# Designing a minibinder against a VanZ family protein

The binder covers a largely hydrophobic face formed by several target helices, along with an adjoining loop that carries polar and charged side chains. The target is a VanZ family protein from a Verrucomicrobiales bacterium, and the binder is a 66-residue miniprotein with two helices.

Target sequence: MLKRSRFWAVLVGIWAVTLWFLSERQHVMTGPEIPHMDKVLHAGYFTLGSAAFYSMLRWSLRRFSPVALLWGTLLFAAGVGALDEFHQSFVPGRSGNDLGDWLADLTGGVIGLTVGRKLAGWLNRRSPAGGGR

Starting binder: EEEIARLIIEIFILFFLLHLVYQDIQEVRHQGGPGSPEEIRRLRPRFRRLIRRLIRAIREFIRILA

All structures and mutation effects here come from computational prediction, not measurement. Each candidate is built on, and compared with, the parent sequence, meaning the best design so far.

## The middle of the binder's first helix

The predicted binding call for p.Leu20Phe/p.Ile25Arg/p.Ile64Phe is a loss. The binder's Arg25 gains a salt bridge to target Glu33, but its Phe16 slips off target Phe21 and Leu22, and Phe64 loses the side-chain contact isoleucine had with target Trp122. The lost packing may outweigh the new charge pair.

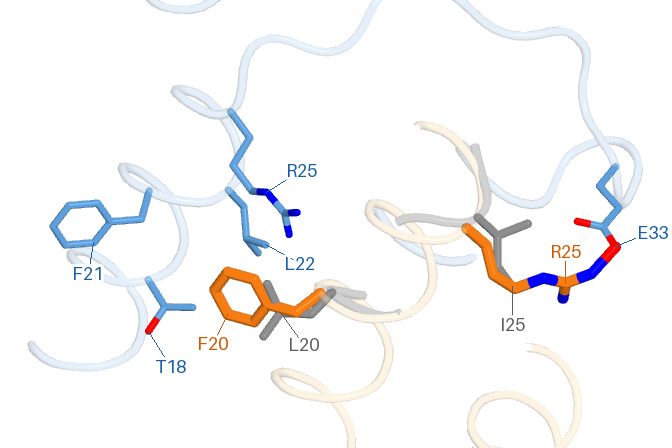
Binder mutations p.Leu20Phe/p.Ile25Arg near target Phe21, Leu22, Arg25 and Glu33, with old side chains gray, new ones orange and target residues blue. Dashes in these pictures mark polar contacts in a single prediction; the text follows the consensus of the predictions, so the two can differ.

When you put p.Phe16Ile/p.Leu20Lys into the binder, predicted affinity rises, and this candidate becomes the parent sequence. Both positions actually touch less: Ile16 keeps only target Thr18, and Lys20 just grazes target Leu22 and Arg25. The benefit may lie further along, where binder Tyr22 and Ile25 settle against target Glu33 and binder Glu27 pairs with target Arg25.

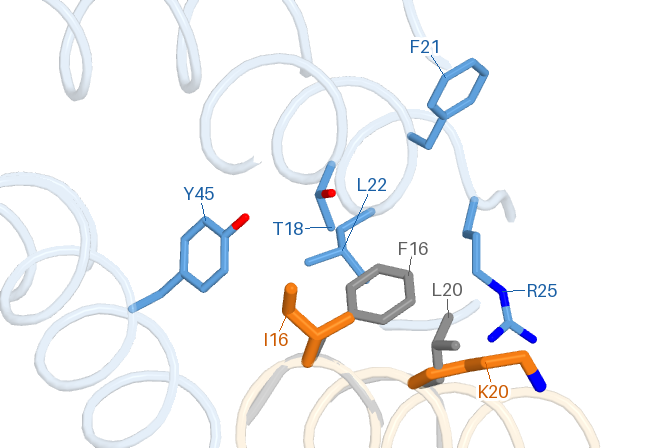
Binder mutations p.Phe16Ile/p.Leu20Lys near target Thr18, Phe21, Leu22 and Arg25.

For the binder carrying p.His19Asn, modelled association is disfavored relative to the parent sequence. Histidine lies against target Leu22 and Leu41, while the smaller asparagine reaches only Leu22. Packing on the target's loop at Glu33 and Ile34 also loosens, which may contribute.

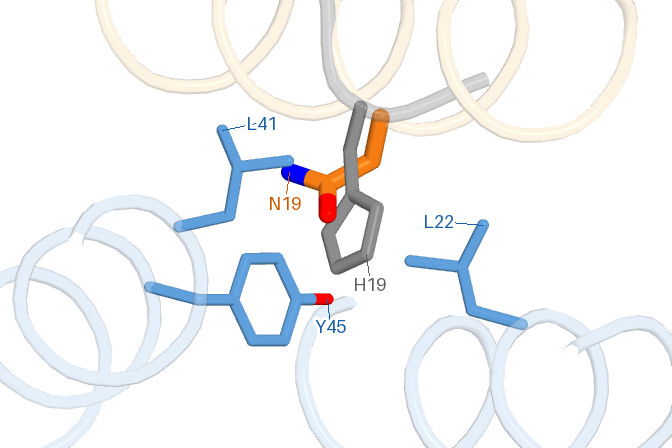
Binder mutation p.His19Asn near target Leu22, Leu41 and Tyr45.

Computed against the parent sequence, p.Glu1Asp/p.Phe15Gln/p.His19Asn is positive for binding, and all three mutations are carried forward. At the binder's tip, Asp1 trades a contact with target Leu123 for a salt bridge to Arg126. Gln15 keeps phenylalanine's contacts with target Gly44, Tyr45 and Leu48 but gives up Leu41, which binder Leu18 and Asn19 both touch. Since Asn19 alone is unfavorable, its effect appears to be offset or altered by the accompanying mutations.

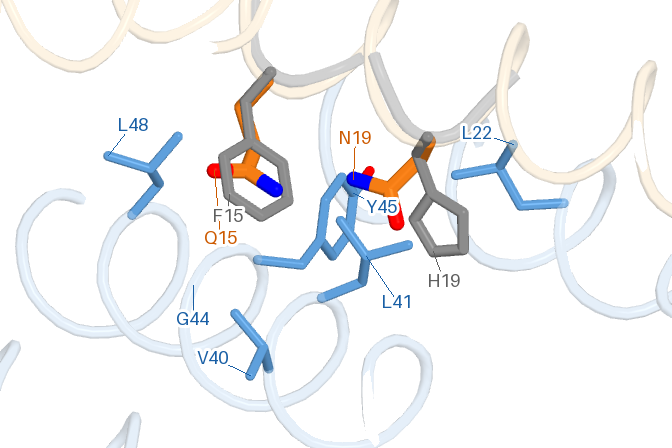
Binder mutations p.Phe15Gln/p.His19Asn near target Leu22, Leu41, Gly44, Tyr45 and Leu48.

## The target's loop and the surrounding helices

In prediction, p.Ile11Leu/p.Phe12Met/p.Tyr22Pro/p.Phe47Met is a large setback. The model cannot place this binder reliably, so its new contacts are unknown. In the parent sequence, binder Tyr22 hydrogen-bonds to the backbone of target Glu33 and Ile34 and rests on Met37 and Leu41. Proline cannot do the same job and tends to break helices, making it a likely suspect, although the aromatic rings at binder positions 12 and 47 also disappear.

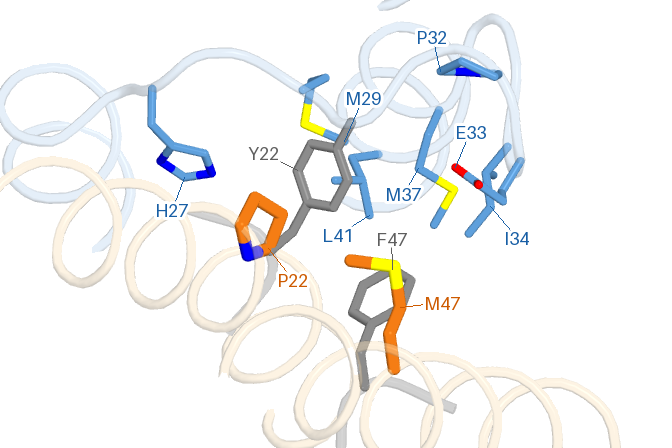
Binder mutations p.Tyr22Pro/p.Phe47Met near target Glu33, Ile34, Met37 and Leu41.

The predicted call for p.Phe12Ala/p.Asn19Ile/p.Ile64Phe/p.Leu65Trp is a large loss. Binder Ile19 adds target Tyr45, Trp65 adds target Val115 and Lys118, and Phe64 stays on target Trp122. However, Ala12 cannot reach target Leu11 and Trp15 as phenylalanine does, and the start of the binder's helix loses target Leu2 and Phe7. Added bulk elsewhere seems unable to compensate for that missing ring.

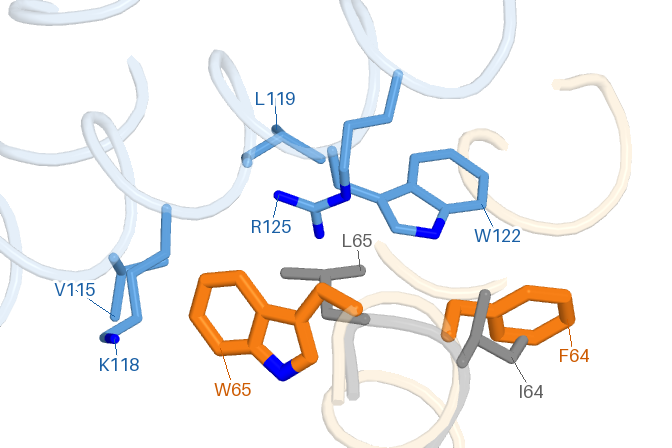
Binder mutations p.Ile64Phe/p.Leu65Trp near target Val115, Lys118, Leu119 and Trp122.

With p.Ala5Arg/p.Tyr22Arg in the binder, predicted affinity falls sharply. Binder Arg5 adds a contact with target Met1. Arg22 forms a salt bridge to target Asp38 but gives up tyrosine's hydrogen bonds to the loop and its packing on target Glu33 and Met37. Charge pairing is probably a poor substitute for that fit, though neither mutation is tested alone.

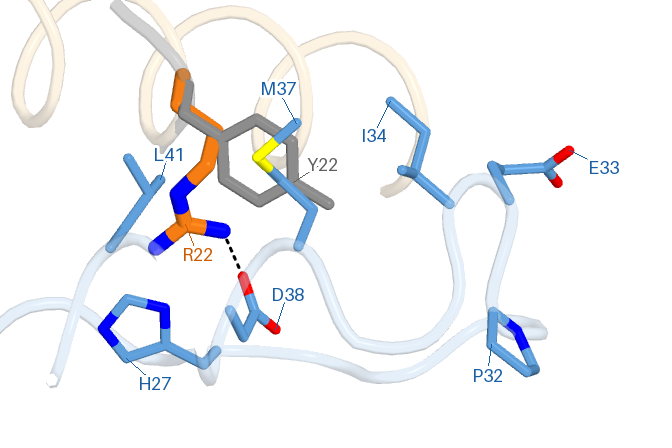
Binder mutation p.Tyr22Arg near target Glu33, Ile34, Met37 and Asp38.

For the binder carrying p.Glu27Met, modelled association is favored, giving a new parent sequence. Glutamate's salt bridge to target Arg25 goes, and methionine rests against target His27. Binder Gln23 also regains a hydrogen bond to that arginine, which may make the bridge dispensable.

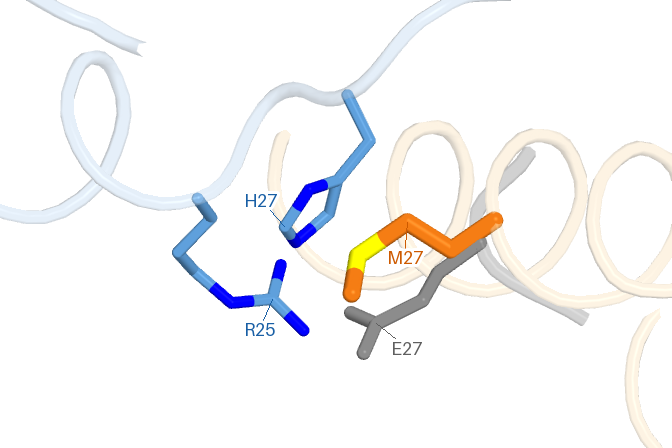
Binder mutation p.Glu27Met near target Arg25 and His27.

## Along the first helix and across to the second

Computed against the parent sequence, p.Ile16Phe is flat for binding and is not kept. The ring restores contacts with target Phe21 and Leu22 beyond isoleucine's contact with Thr18, while binder Ile8 loses target Leu2. A larger contact patch need not improve the prediction.

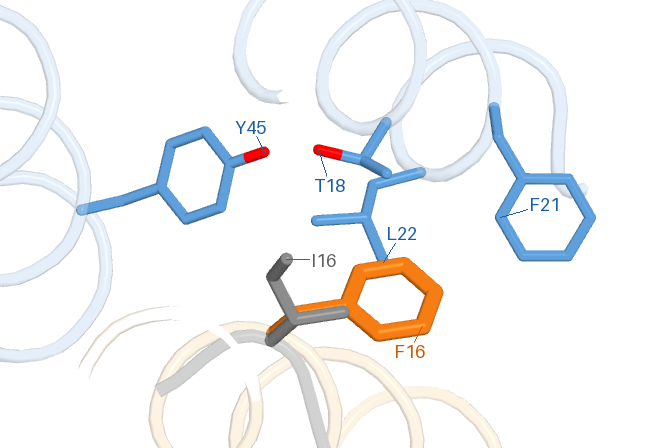
Binder mutation p.Ile16Phe near target Thr18, Phe21 and Leu22.

In prediction, p.Ile4Leu/p.Ile11Leu/p.Ile16Phe/p.Ile62Phe is an improvement, and it becomes the parent sequence. The binder's new leucines keep the old partners, target Leu2 and Trp122 for position 4 and target Leu48 for position 11. Phe16 again covers target Phe21 and Leu22. On the second helix, Phe62 reaches target Lys118, where isoleucine had no stable contact. Because Phe16 alone is neutral, the gain probably needs the other mutations, perhaps through this new contact or leucine's greater preference for helices.

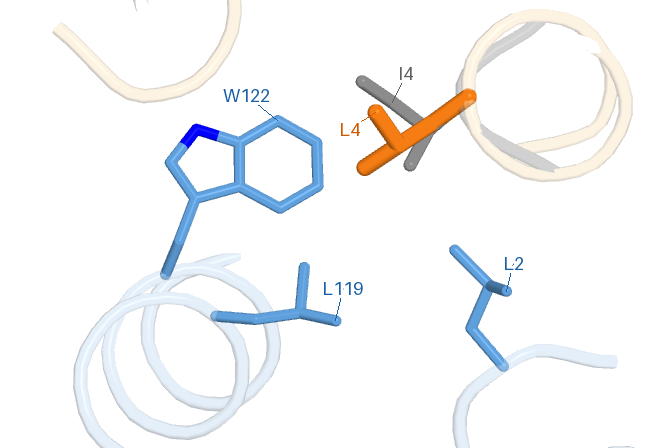
Binder mutation p.Ile4Leu near target Leu2, Leu119 and Trp122.

The predicted call for p.Glu2Tyr/p.Lys20Glu is a loss. Binder position 2 hardly engages the target with either residue. Glu20 removes a positive charge beside target Arg25, which looks attractive, yet it forms no salt bridge and loses lysine's packing on that arginine. Binder Tyr22 also loosens on the loop, so fit may matter more than charge here.

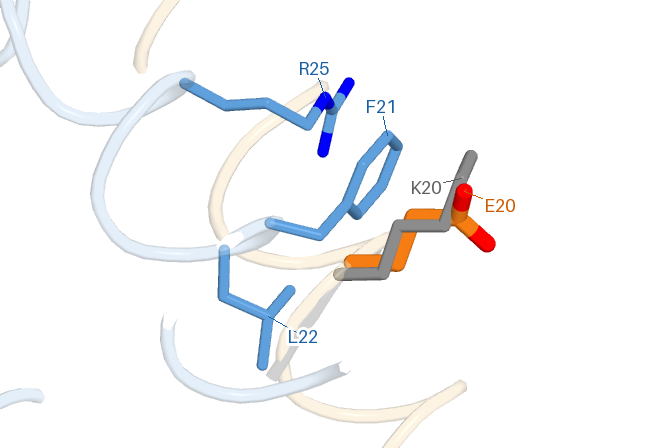
Binder mutation p.Lys20Glu near target Phe21, Leu22 and Arg25.

When you put p.Ala5Glu/p.Arg29Lys into the binder, predicted affinity holds, and the parent sequence stays. Binder Glu5 adds a hydrogen bond to the backbone of target Met1. Lys29 preserves arginine's salt bridge to target Glu33 but not its hydrogen bond to the Gly31 backbone. The changes may cancel, or each may matter little.

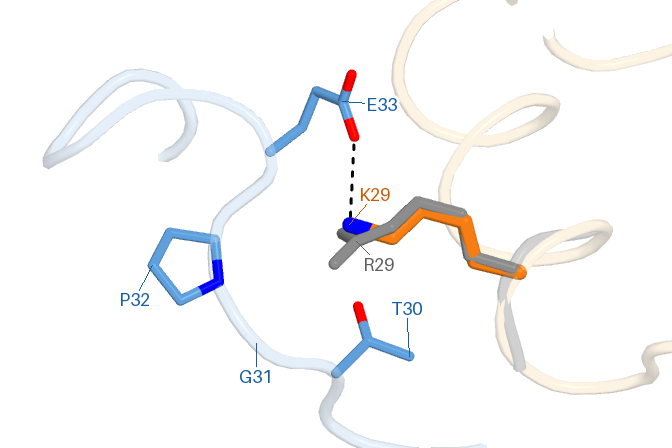
Binder mutation p.Arg29Lys near target Gly31, Pro32 and Glu33.

## Polar side chains and the edges of the interface

For the binder carrying p.Gln15Met/p.Phe16Tyr/p.Asp24Ile/p.Phe62Met, modelled association is strongly disfavored. Binder Met15 keeps glutamine's partners, but Tyr16 loses target Phe21, and Met62 only brushes target Lys118. Isoleucine cannot replace the salt bridge from binder Asp24 to target Arg25. Any of these losses could contribute.

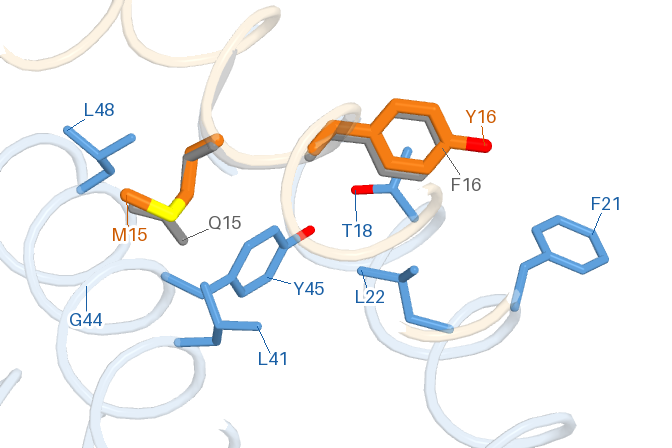
Binder mutations p.Gln15Met/p.Phe16Tyr near target Thr18, Phe21, Leu22, Tyr45 and Leu48.

Computed against the parent sequence, p.Ala5Glu/p.Glu60Ala is flat for binding and is not adopted. Binder Glu5 again hydrogen-bonds to target Met1, while position 60 has no lasting target contact before or after. The extra bond at the target's terminus appears to be worth little.

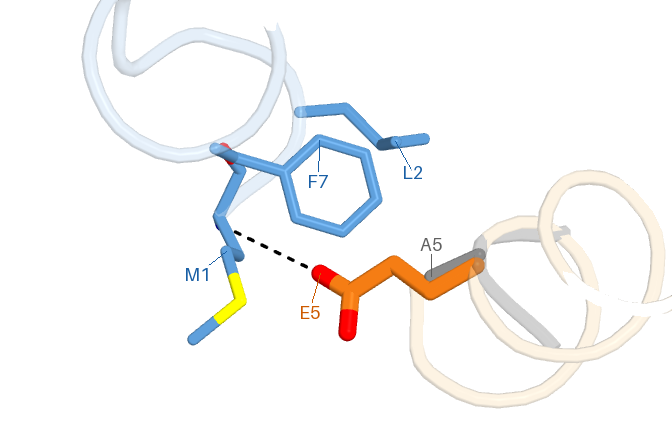
Binder mutation p.Ala5Glu near target Met1, Leu2 and Phe7.

In prediction, p.Leu4Tyr/p.Asp24Met/p.Arg29Glu/p.Arg44Lys is a large setback. Binder Tyr4 exchanges target Leu2 for Arg126, and Met24 abandons the salt bridge to target Arg25. Target Glu33 loses its bridges to binder positions 29 and 44, since Lys44 makes no stable contact and Glu29 brings a like charge close. This dismantled charge network is a plausible cause.

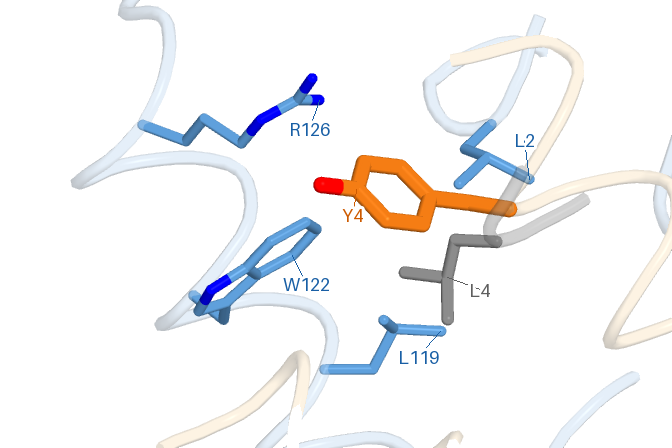
Binder mutation p.Leu4Tyr near target Leu2, Trp122 and Arg126.

The predicted call for p.Gln15Ser/p.Gln26Val is a loss. The short binder Ser15 keeps target Tyr45 but misses Gly44 and Leu48. Val26 lacks the amide with which glutamine hydrogen-bonds to the backbone of target Gly31 and Glu33, and it only skims the loop. Both positions seem to benefit from glutamine's reach, though their effects are not separated.

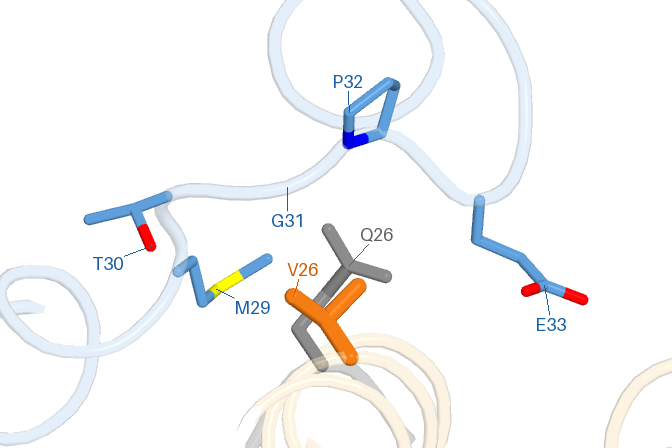
Binder mutation p.Gln26Val near target Gly31, Pro32 and Glu33.

## What the target wants from a binder

The best design is the parent sequence established by p.Ile4Leu/p.Ile11Leu/p.Ile16Phe/p.Ile62Phe. It also carries Asp1, Gln15, Asn19, Lys20 and Met27, and is predicted to bind far better than the start, with a confidently modelled interface.

Final binder: DEELARLIIELFILQFLLNKVYQDIQMVRHQGGPGSPEEIRRLRPRFRRLIRRLIRAIREFFRILA

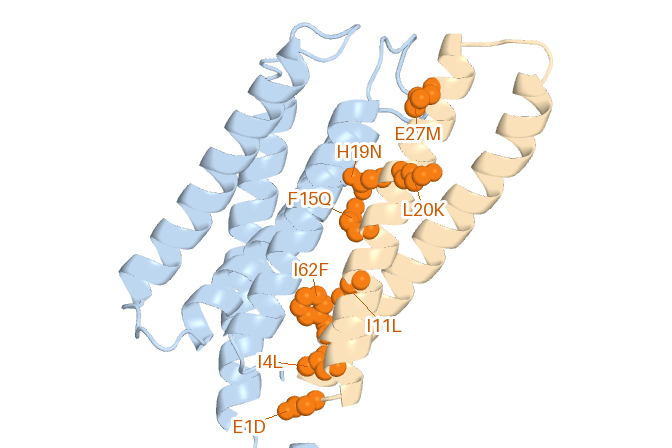
The final complex, with the target pale blue, the binder pale orange and side chains that differ from the start as orange spheres.

Against the target's helices, the predictions favor hydrophobic packing: binder Phe12 on target Leu11, Trp15 and Leu48, and binder Leu4, Phe61, Phe62, Ile64 and Leu65 around the helix bearing target Lys118 and Trp122. Binder position 16 accepts isoleucine or phenylalanine, while glutamine suits position 15.

At the target's loop, they favor side chains that hydrogen-bond to the backbone, as binder Tyr22 and Gln26 do. They also favor positive residues at binder positions 29 and 44 facing target Glu33, with binder Asp24 facing target Arg25 and Asp1 facing target Arg126.

Most of these preferences are inferred from combined mutations. With that caution, the predictions argue against shrinking binder Phe12, replacing Tyr22 or Asp24, putting a negative charge beside target Glu33, or giving up close packing for a new salt bridge.